User: The target is a bacterial anti-sigma factor antagonist, and the binder is a nanobody.

Target sequence: MKIKTQEYDELTVVELQGEMTSDFTEMLRNTLENVVSKRKPGIILDMSQVAFVDSKGLELLLWARDYSNENSCAFKVAGLTENCEKILEITGLYKEFDKYAELSQAVRSMA

Starting nanobody: QVQLVESGGGLVQPGRSLRLSCAASGYTISDDFMAWYRQAPGKQRELVASITSGGRPFYADSVKGRFTISRDNGKNTVYLQMNSLKPEDTAVYYCNVLLKDYWGQGTQVTVSS

Backbone model:
């Protein structure tokens, strides 16, 4: 799993590449805690290069949404791959997230 | 060697309650997202409820407010309390370790007057 953050005045984009599994959940959690601490209005999680999410990854996503909202930070997901989208559907979590097909759409939603 | 064993199903009248149990052996579920699914005759298996490792529940709209999922990690067990049962809740109920191919055999719940 590779994590890359890009900071803008009103939002942070967190780009992920790889699989969202237990092996790196702590690294991603720490990254998100740091990003939220900057108190910007929003975070966009770019999942366009995430091939798979396991149950630990799902719990991390739920935590990230809750943690962001508790700190008045909008949490948005962009670019879900077909496999990750299906995983959210079959686990009953699809409607739990504010999702956008492409990063550009999520960015525009922050305006 | 992983076994999930559901129990507590039965035949009940509408408006009654049942409590399902799912005991796991050969696998410790304390760190897992757990789920209950159900399958009625001629229908696809559908999610009923799920519960995170930390105990946060999620429910299908059709059961929200009537069903309660819980877990006891010390007993390696997940529960489904089903209140105000309706005929449309009739199905085989399966316990599952979410996103893994670990399923129980199912327990039949029949709600009929």
């Amino acid at each position: 799993m590779k994590i890359k953050t890009q900071e803008y005045d009103e939002l942070t984009v967190v780009e992920l590449q790889g699989e969202m599994t237990s092996d790196f959940t702590e690294m991603l959690r720490n990254t998100l805690e740091n990003v939220v601490s900057k108190r910007k209005p929003g975070i966009i999680l770019d999942m366009s290069q995430v091939a798979f999410v396991d149950s630990k990854g799902l719990e991390l996503l739920l935590w990230a949404r809750d943690y962001s909202n508790e700190n008045s930070c909008a949490f948005k997901v962009a670019g879900l791959t077909e496999n990750c989208e299906k995983i959210l559907e079959i686990t009953g979590l699809y409607k739990e997230f504010d999702k956008y097909a492409e990063l550009s759409q999520a960015v525009r939603s922050m305006a | 060697q992983v076994q999930l064993v559901e129990s507590g199903g039965g035949l009940v009248q509408p408006g009654r309650s049942l409590r399902l149990s799912c005991a796991a052996s050969g696998y410790t579920i304390s760190d897992d997202f757990m789920a209950w699914y159900r399958q009625a005759p001629g229908k696809q298996r559908e999610l009923v409820a799920s519960i995170t490792s930390g105990g946060r529940p999620f429910y299908a709209d059709s059961v929200k407010g009537r069903f309660t999922i819980s877990r006891d990690n010390g007993k390696n067990t997940v529960y489904l309390q089903m209140n105000s049962l309706k005929p449309e809740d009739t199905a085989v109920y399966y316990c599952n370790v979410l996103l893994k191919d670990y399923w129980g055999q199912g327990t039949q719940v029949t709600v009929s007057s």

Where does it sit?

Advisor: It covers a largely helical patch where the target's Leu58, Leu62, Ile87 and Leu93 are bordered by charged residues. The binder's Phe33 (CDR1), Phe58 (CDR2), Leu98 and Leu99 (CDR3) supply hydrophobic contacts. All structures and binding changes here are computer predictions, not lab measurements. Numbering is sequential along each chain, not by an antibody scheme.

User: Each step mutates the binder, starting from the best design so far. What do F33I, R56E and L98F do?

Advisor: The variant ranks lower. Phe98 reaches more hydrophobic surface, but the smaller Ile33 loses the target's Leu62 and Leu93. In CDR2, Arg56 paired with target Asp66 near like-charged Arg65; Glu56 reverses those roles, so a repulsion remains.

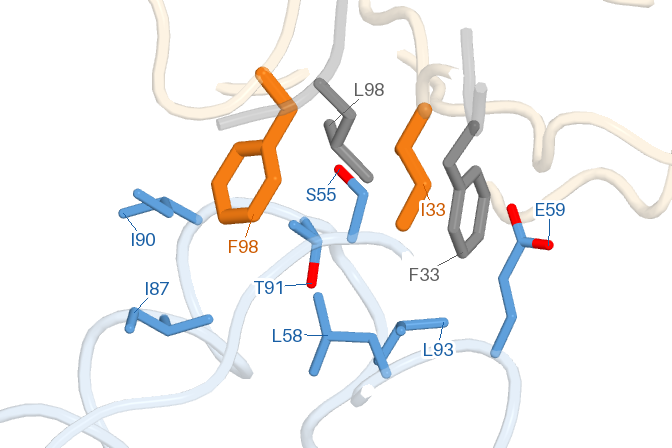
F33I and L98F near target Leu58 and Ile90, with old side chains gray, new ones orange and target residues blue. Throughout, dashed lines are the polar contacts of just the one model drawn; the discussion ignores those that don't recur across predictions.

User: And just F33I with L98F?

Advisor: Predicted affinity decreases sharply, with no reliable binding pose. Only R56E separates this from the previous variant, so Glu56 apparently softens the loss in this combination.

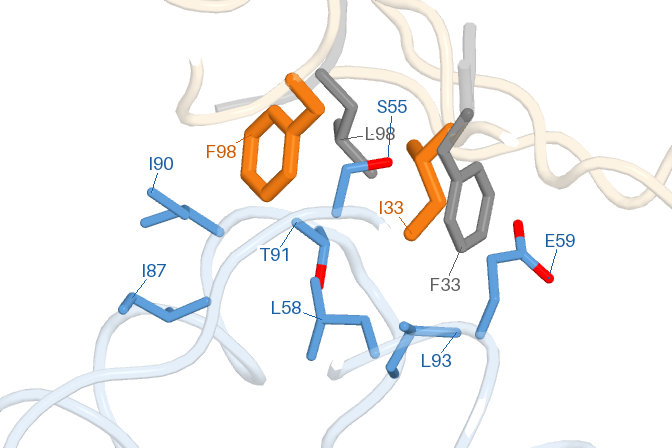
F33I and L98F beside target Leu58, Glu59 and Thr91.

User: What about F33W, F58Q and L98F?

Advisor: It ranks far lower, and its placement is uncertain. Tryptophan may crowd the spot Phe33 filled, while polar glutamine replaces a ring that lay against the target's Leu62 and Leu93.

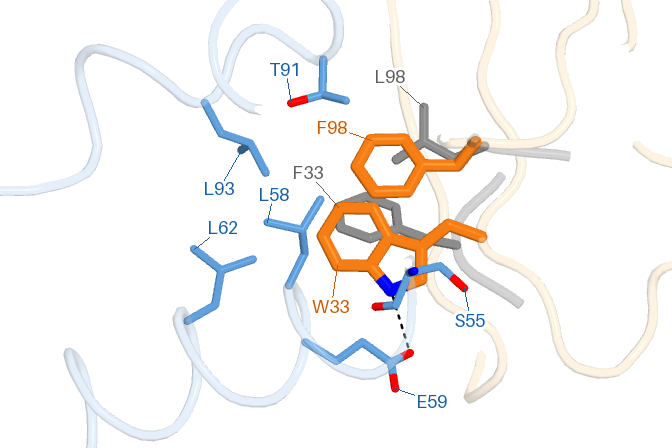
F33W and L98F near target Leu58, Leu62 and Leu93.

User: D31Q, R56H and F58W?

Advisor: A large predicted loss, without a dependable pose. Histidine is mostly neutral and unlikely to keep Arg56's salt bridge to target Asp66, though the bulkier Trp58 or the CDR1 change could also matter.

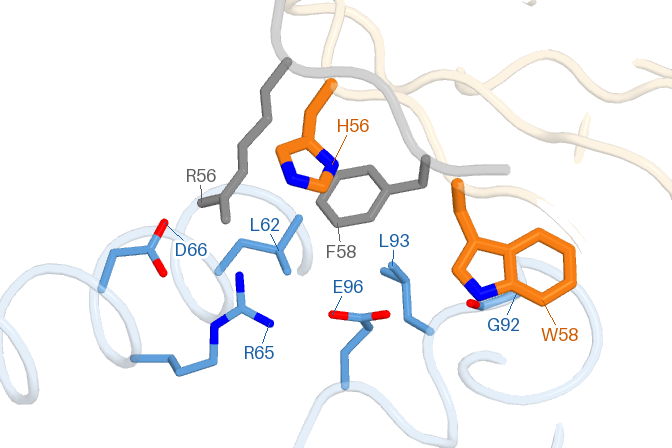
F58W and R56H near target Leu62, Asp66 and Glu96.

User: How do F33L and L99I fare?

Advisor: They rank much lower, with no convincing complex. Both original side chains touched the target's Leu58. The replacements stay hydrophobic, which suggests that shape matters here too.

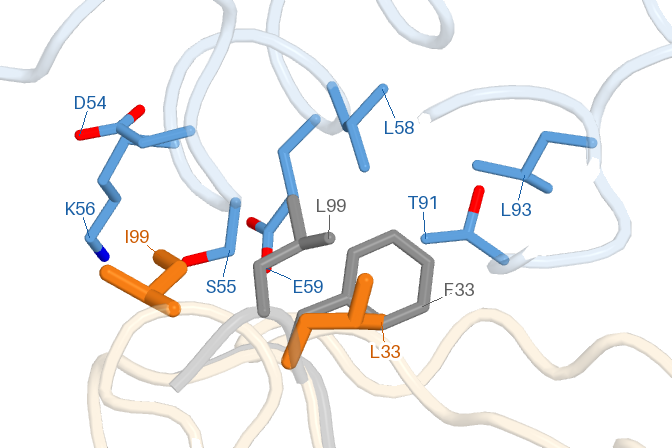
L99I and F33L laid onto the earlier pose, near target Asp54 and Leu58.

User: F33Y, L98N and L99I?

Advisor: Predicted affinity decreases steeply, and the docking is unresolved. Leu98 and Leu99 both rested on target Thr91. Making one polar and rebranching the other might weaken that contact, but the three mutations cannot be separated.

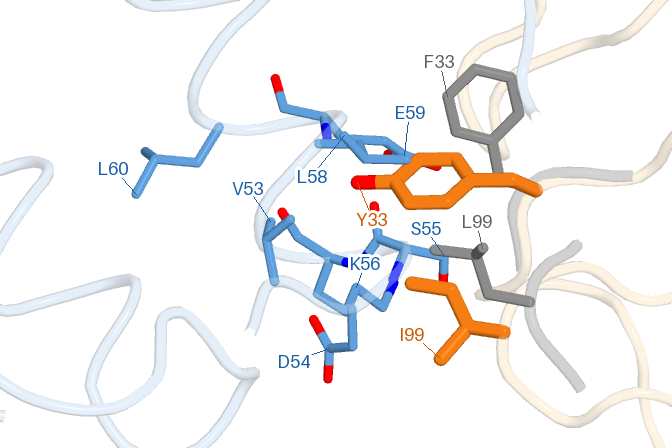
F33Y and L99I laid onto the earlier pose, near target Ser55 and Glu59.

User: S53L, F58Y and L99F?

Advisor: The predicted loss is large, and no clear pose emerges. In CDR2, Ser53 hydrogen-bonded to target Glu59 through both backbone and side chain. Leucine lacks the hydroxyl, which may contribute.

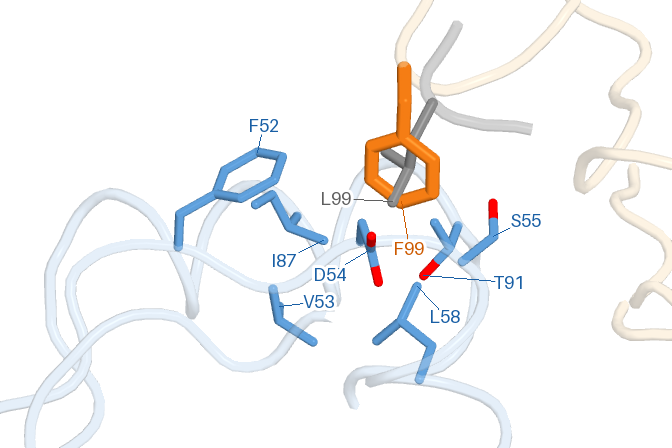
L99F beside target Phe52, Leu58 and Ile87.

User: D32G, T52Y and L98F?

Advisor: This ranks far lower and cannot be placed reliably. The binder's Asp32 only grazed target Glu59, while Thr52 sat against it. Glycine could loosen CDR1, and tyrosine may be too large for the CDR2 position.

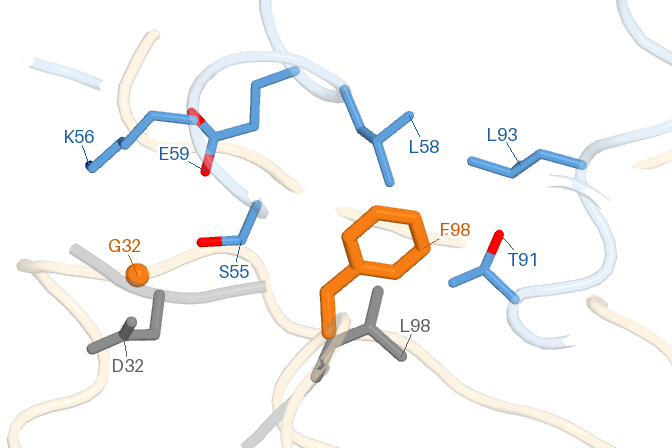
L98F and D32G near target Glu59 and Thr91.

User: What if T52Y comes with F33L?

Advisor: Predicted affinity decreases greatly, leaving the pose in doubt. Both original residues met target Glu59, so shrinking one and enlarging the other may spoil the fit around it.

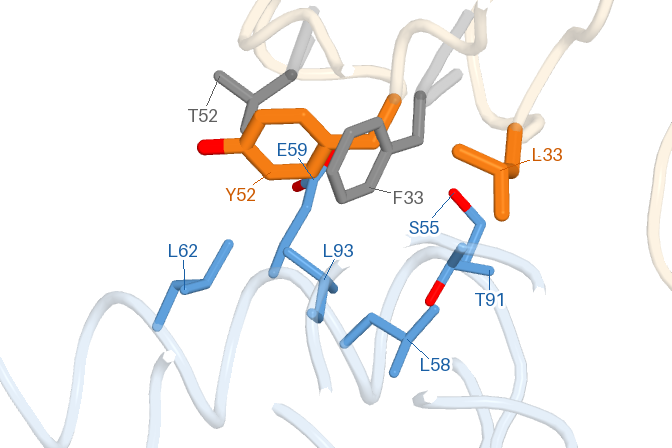
F33L and T52Y near target Leu58, Glu59 and Leu62.

User: R56K and L98Q?

Advisor: The pair ranks lower. Lys56 keeps arginine's charge contacts, and Gln98 still touches target Thr91 while adding a hydrogen bond to the Ile90 backbone. However, binder Phe33 loses target Leu62 and binder Thr52 loses Glu59, which may outweigh the new bond.

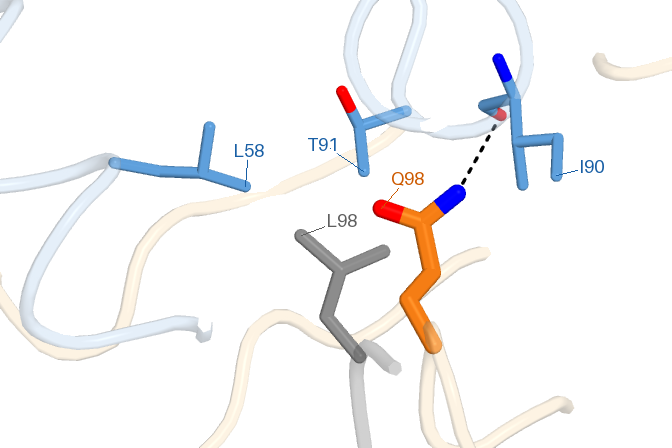
L98Q beside target Leu58, Ile90 and Thr91.

User: T52D, S53R and L99Q?

Advisor: A predicted loss, with a shifted pose. Arg53 replaces serine's hydrogen bonds to target Glu59 with a salt bridge, but Asp52 finds no lasting partner. Gln99 touches the target's Phe52 and Ile87 while giving up Asp54, Leu58 and Thr91, plausibly a poor trade on this mostly hydrophobic patch.

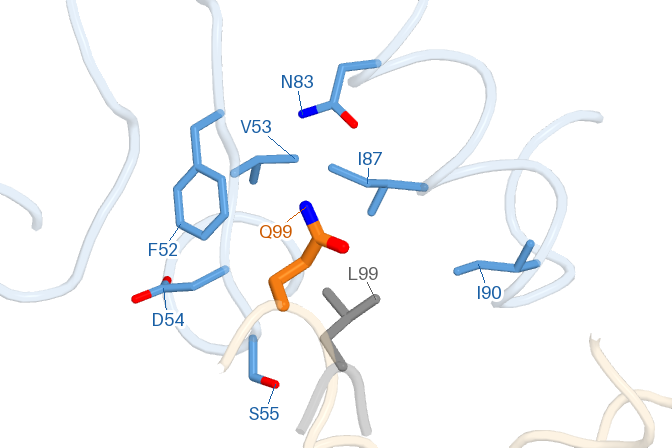
L99Q beside target Phe52, Asp54 and Ile87.

User: D31Y, F33Y and L99F?

Advisor: Predicted affinity increases, making this the best design so far. Tyr33 offers a hydroxyl as well as a ring: it stays on target Leu58 and hydrogen-bonds to Glu59, with a backbone bond to Ser55 too. The larger Phe99 keeps leucine's contacts and adds the target's Phe52 and Ser55. Tyr31 only brushes the surface, losing Asp31's backbone bond to target Lys56.

The pose shifts as well. The binder's Leu47 now rests on target Ile90, and its Ser50 replaces Tyr37 in bonding to that residue's backbone.

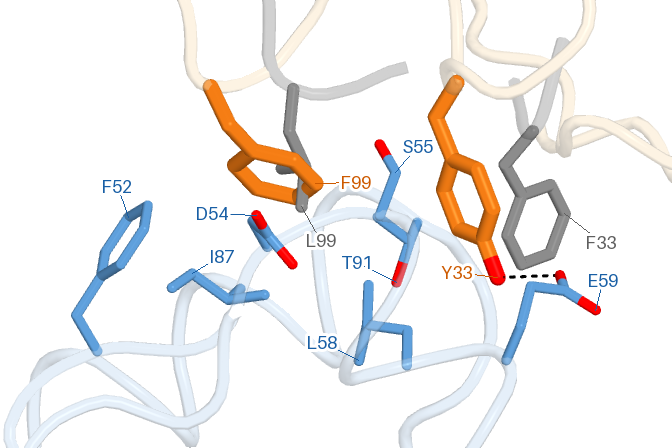
L99F and F33Y near target Phe52, Ser55, Leu58 and Glu59.

User: What happens on reverting two of those, with Y33F and F99L?

Advisor: The design ranks lower. Phe33 lacks the hydrogen bonds, Leu99 loses the target's Phe52, Ser55 and Leu58, and several starting contacts return. Since Tyr31 remains, the benefit appears to depend on Tyr33, Phe99 or both.

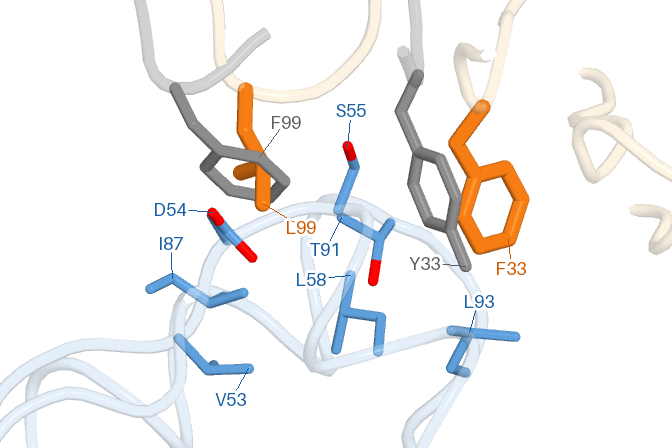
F99L and Y33F near target Ser55, Leu58 and Ile87.

User: F58Y and L98M?

Advisor: A predicted gain, and both are carried forward. Tyr58 covers the target's Ile90, Thr91 and Gly92, as Phe58 did in the shifted pose, so the contacts show no role for its hydroxyl. Flexible Met98 keeps leucine's contact with Ile90 and adds Thr91. That may help, though neither mutation is tested alone.

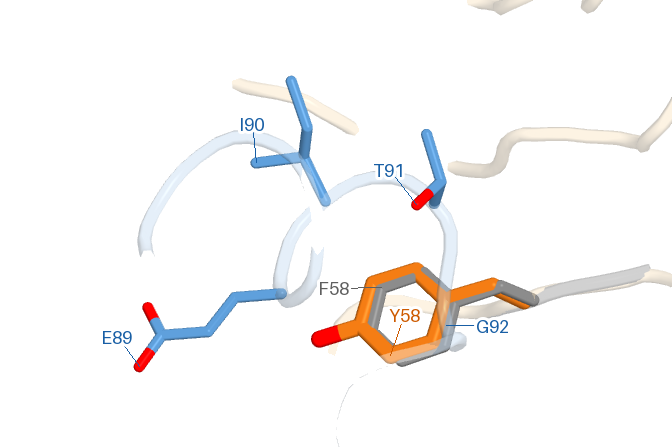
F58Y beside target Ile90, Thr91 and Gly92.

User: T52S and F99L?

Advisor: It ranks far lower, with no trustworthy pose. Binder Thr52 was peripheral, whereas Phe99 spanned the target's Phe52, Leu58 and Ile87. Losing that ring seems the likelier cause.

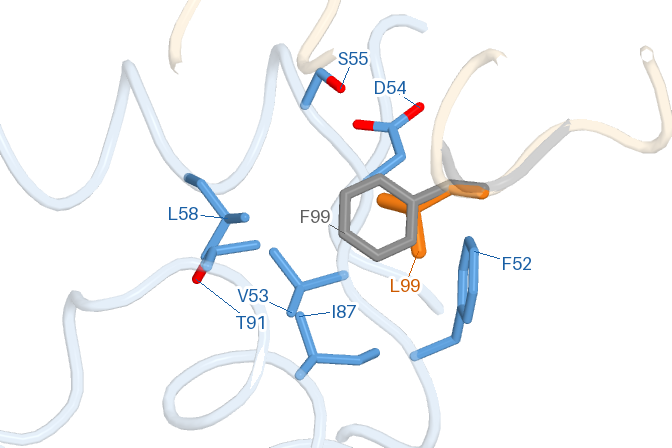
F99L laid onto the earlier pose, near target Phe52, Leu58 and Ile87.

User: Y31S, D32R and R56Q?

Advisor: Predicted affinity decreases sharply, and the binder's position is unclear. In the best design so far, Arg56 forms a salt bridge with target Glu96, which neutral glutamine cannot do. Both CDR1 residues had only faint contacts, but they could influence the loop's shape.

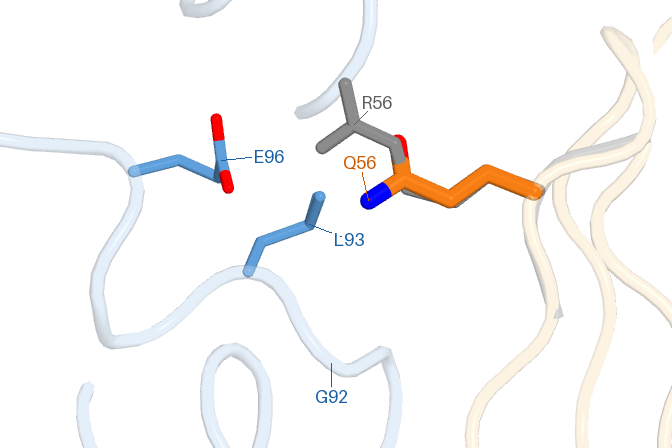
R56Q laid onto the earlier pose, near target Gly92, Leu93 and Glu96.

User: D32Y, Y33L and F99L?

Advisor: This brings a large predicted loss and no credible complex. Both rings on target Leu58 are removed, along with the hydroxyl facing Glu59. Tyrosine at the marginal position 32 apparently cannot compensate.

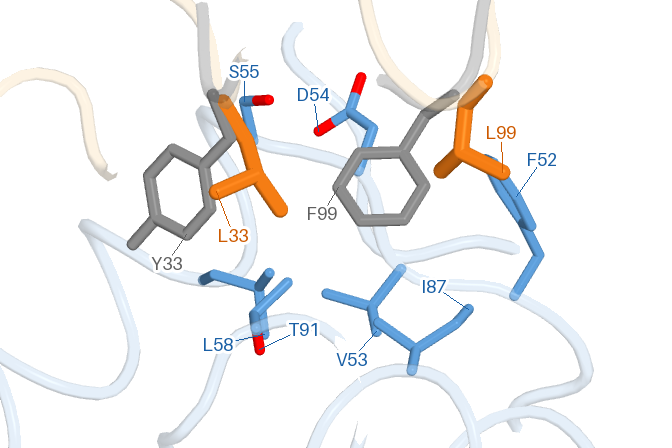
F99L and Y33L laid onto the earlier pose, near target Ser55 and Leu58.

User: S53G and Y58H?

Advisor: They rank much lower, without a settled pose. Smaller, more polar histidine may cover the target's Ile90 to Gly92 less well than tyrosine. Ser53 now only skims target Glu59, but glycine could make CDR2 floppier.

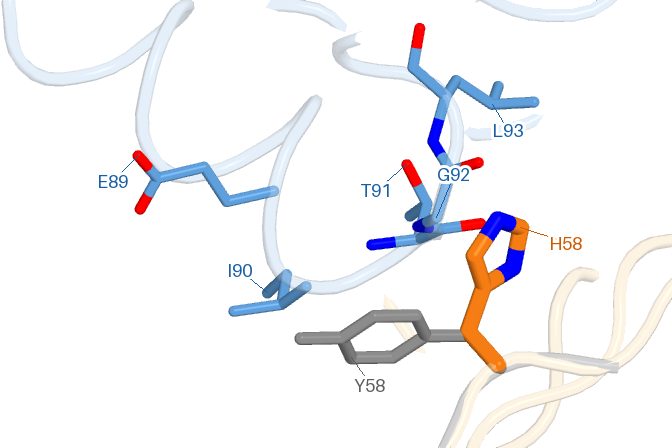
Y58H laid onto the earlier pose, near target Ile90, Thr91 and Gly92.

User: Y58R and F99H?

Advisor: The predicted loss is severe, and the docking is unreliable. Two rings with broad contacts give way to a charged and a polar side chain, probably poor matches for the target's Ile90, Phe52 and Ile87.

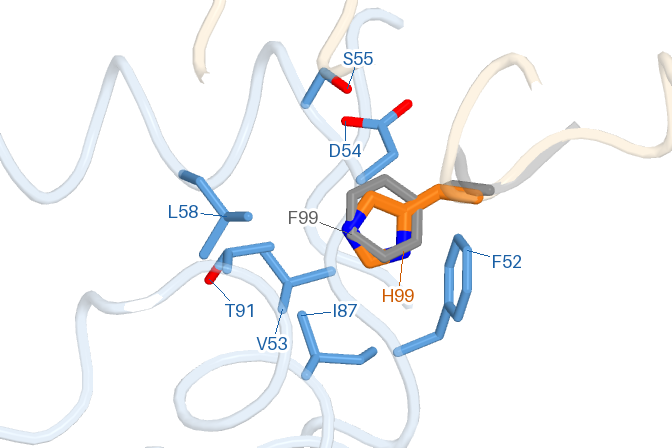
F99H laid onto the earlier pose, near target Phe52, Leu58 and Ile87.

User: Which design is best overall?

Advisor: The one carrying D31Y, F33Y, F58Y, L98M and L99F. It ranks far higher than the start, and its predicted interface is confident.

Final nanobody: QVQLVESGGGLVQPGRSLRLSCAASGYTISYDYMAWYRQAPGKQRELVASITSGGRPYYADSVKGRFTISRDNGKNTVYLQMNSLKPEDTAVYYCNVMFKDYWGQGTQVTVSS

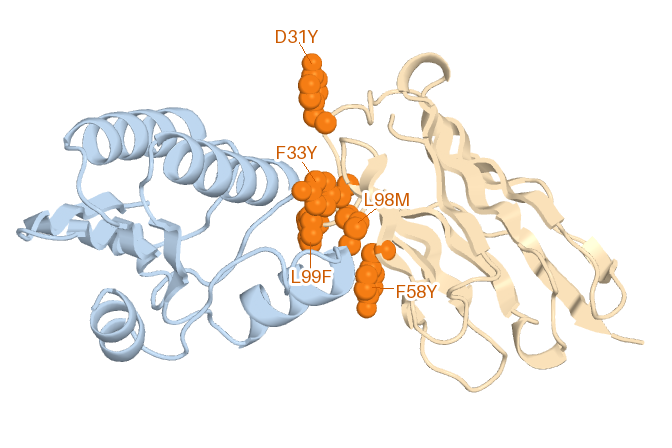
The final complex, with the target pale blue, the binder pale orange and side chains that differ from the start as orange spheres.

User: So what does this target want from a binder?

Advisor: The predictions favor two aromatic side chains around the target's Leu58 and Thr91. Binder Tyr33 combines packing with hydrogen bonds to target Ser55 and Glu59, while Phe99 reaches the target's Phe52 and Ile87. Around target Ile90, they favor the binder's Tyr58, Met98 and framework Leu47, with Ser50 bonding to the backbone. At the edge, binder Arg56 supplies a positive charge for target Glu96.

Changes to avoid are smaller aliphatic residues at binder position 33, leucine or polar residues at 99, and strongly polar ones at 58 or 98. These lessons are tentative, because the mutations come in groups and depend on context: F33Y, F58Y and L99F each also appear in variants that rank far lower.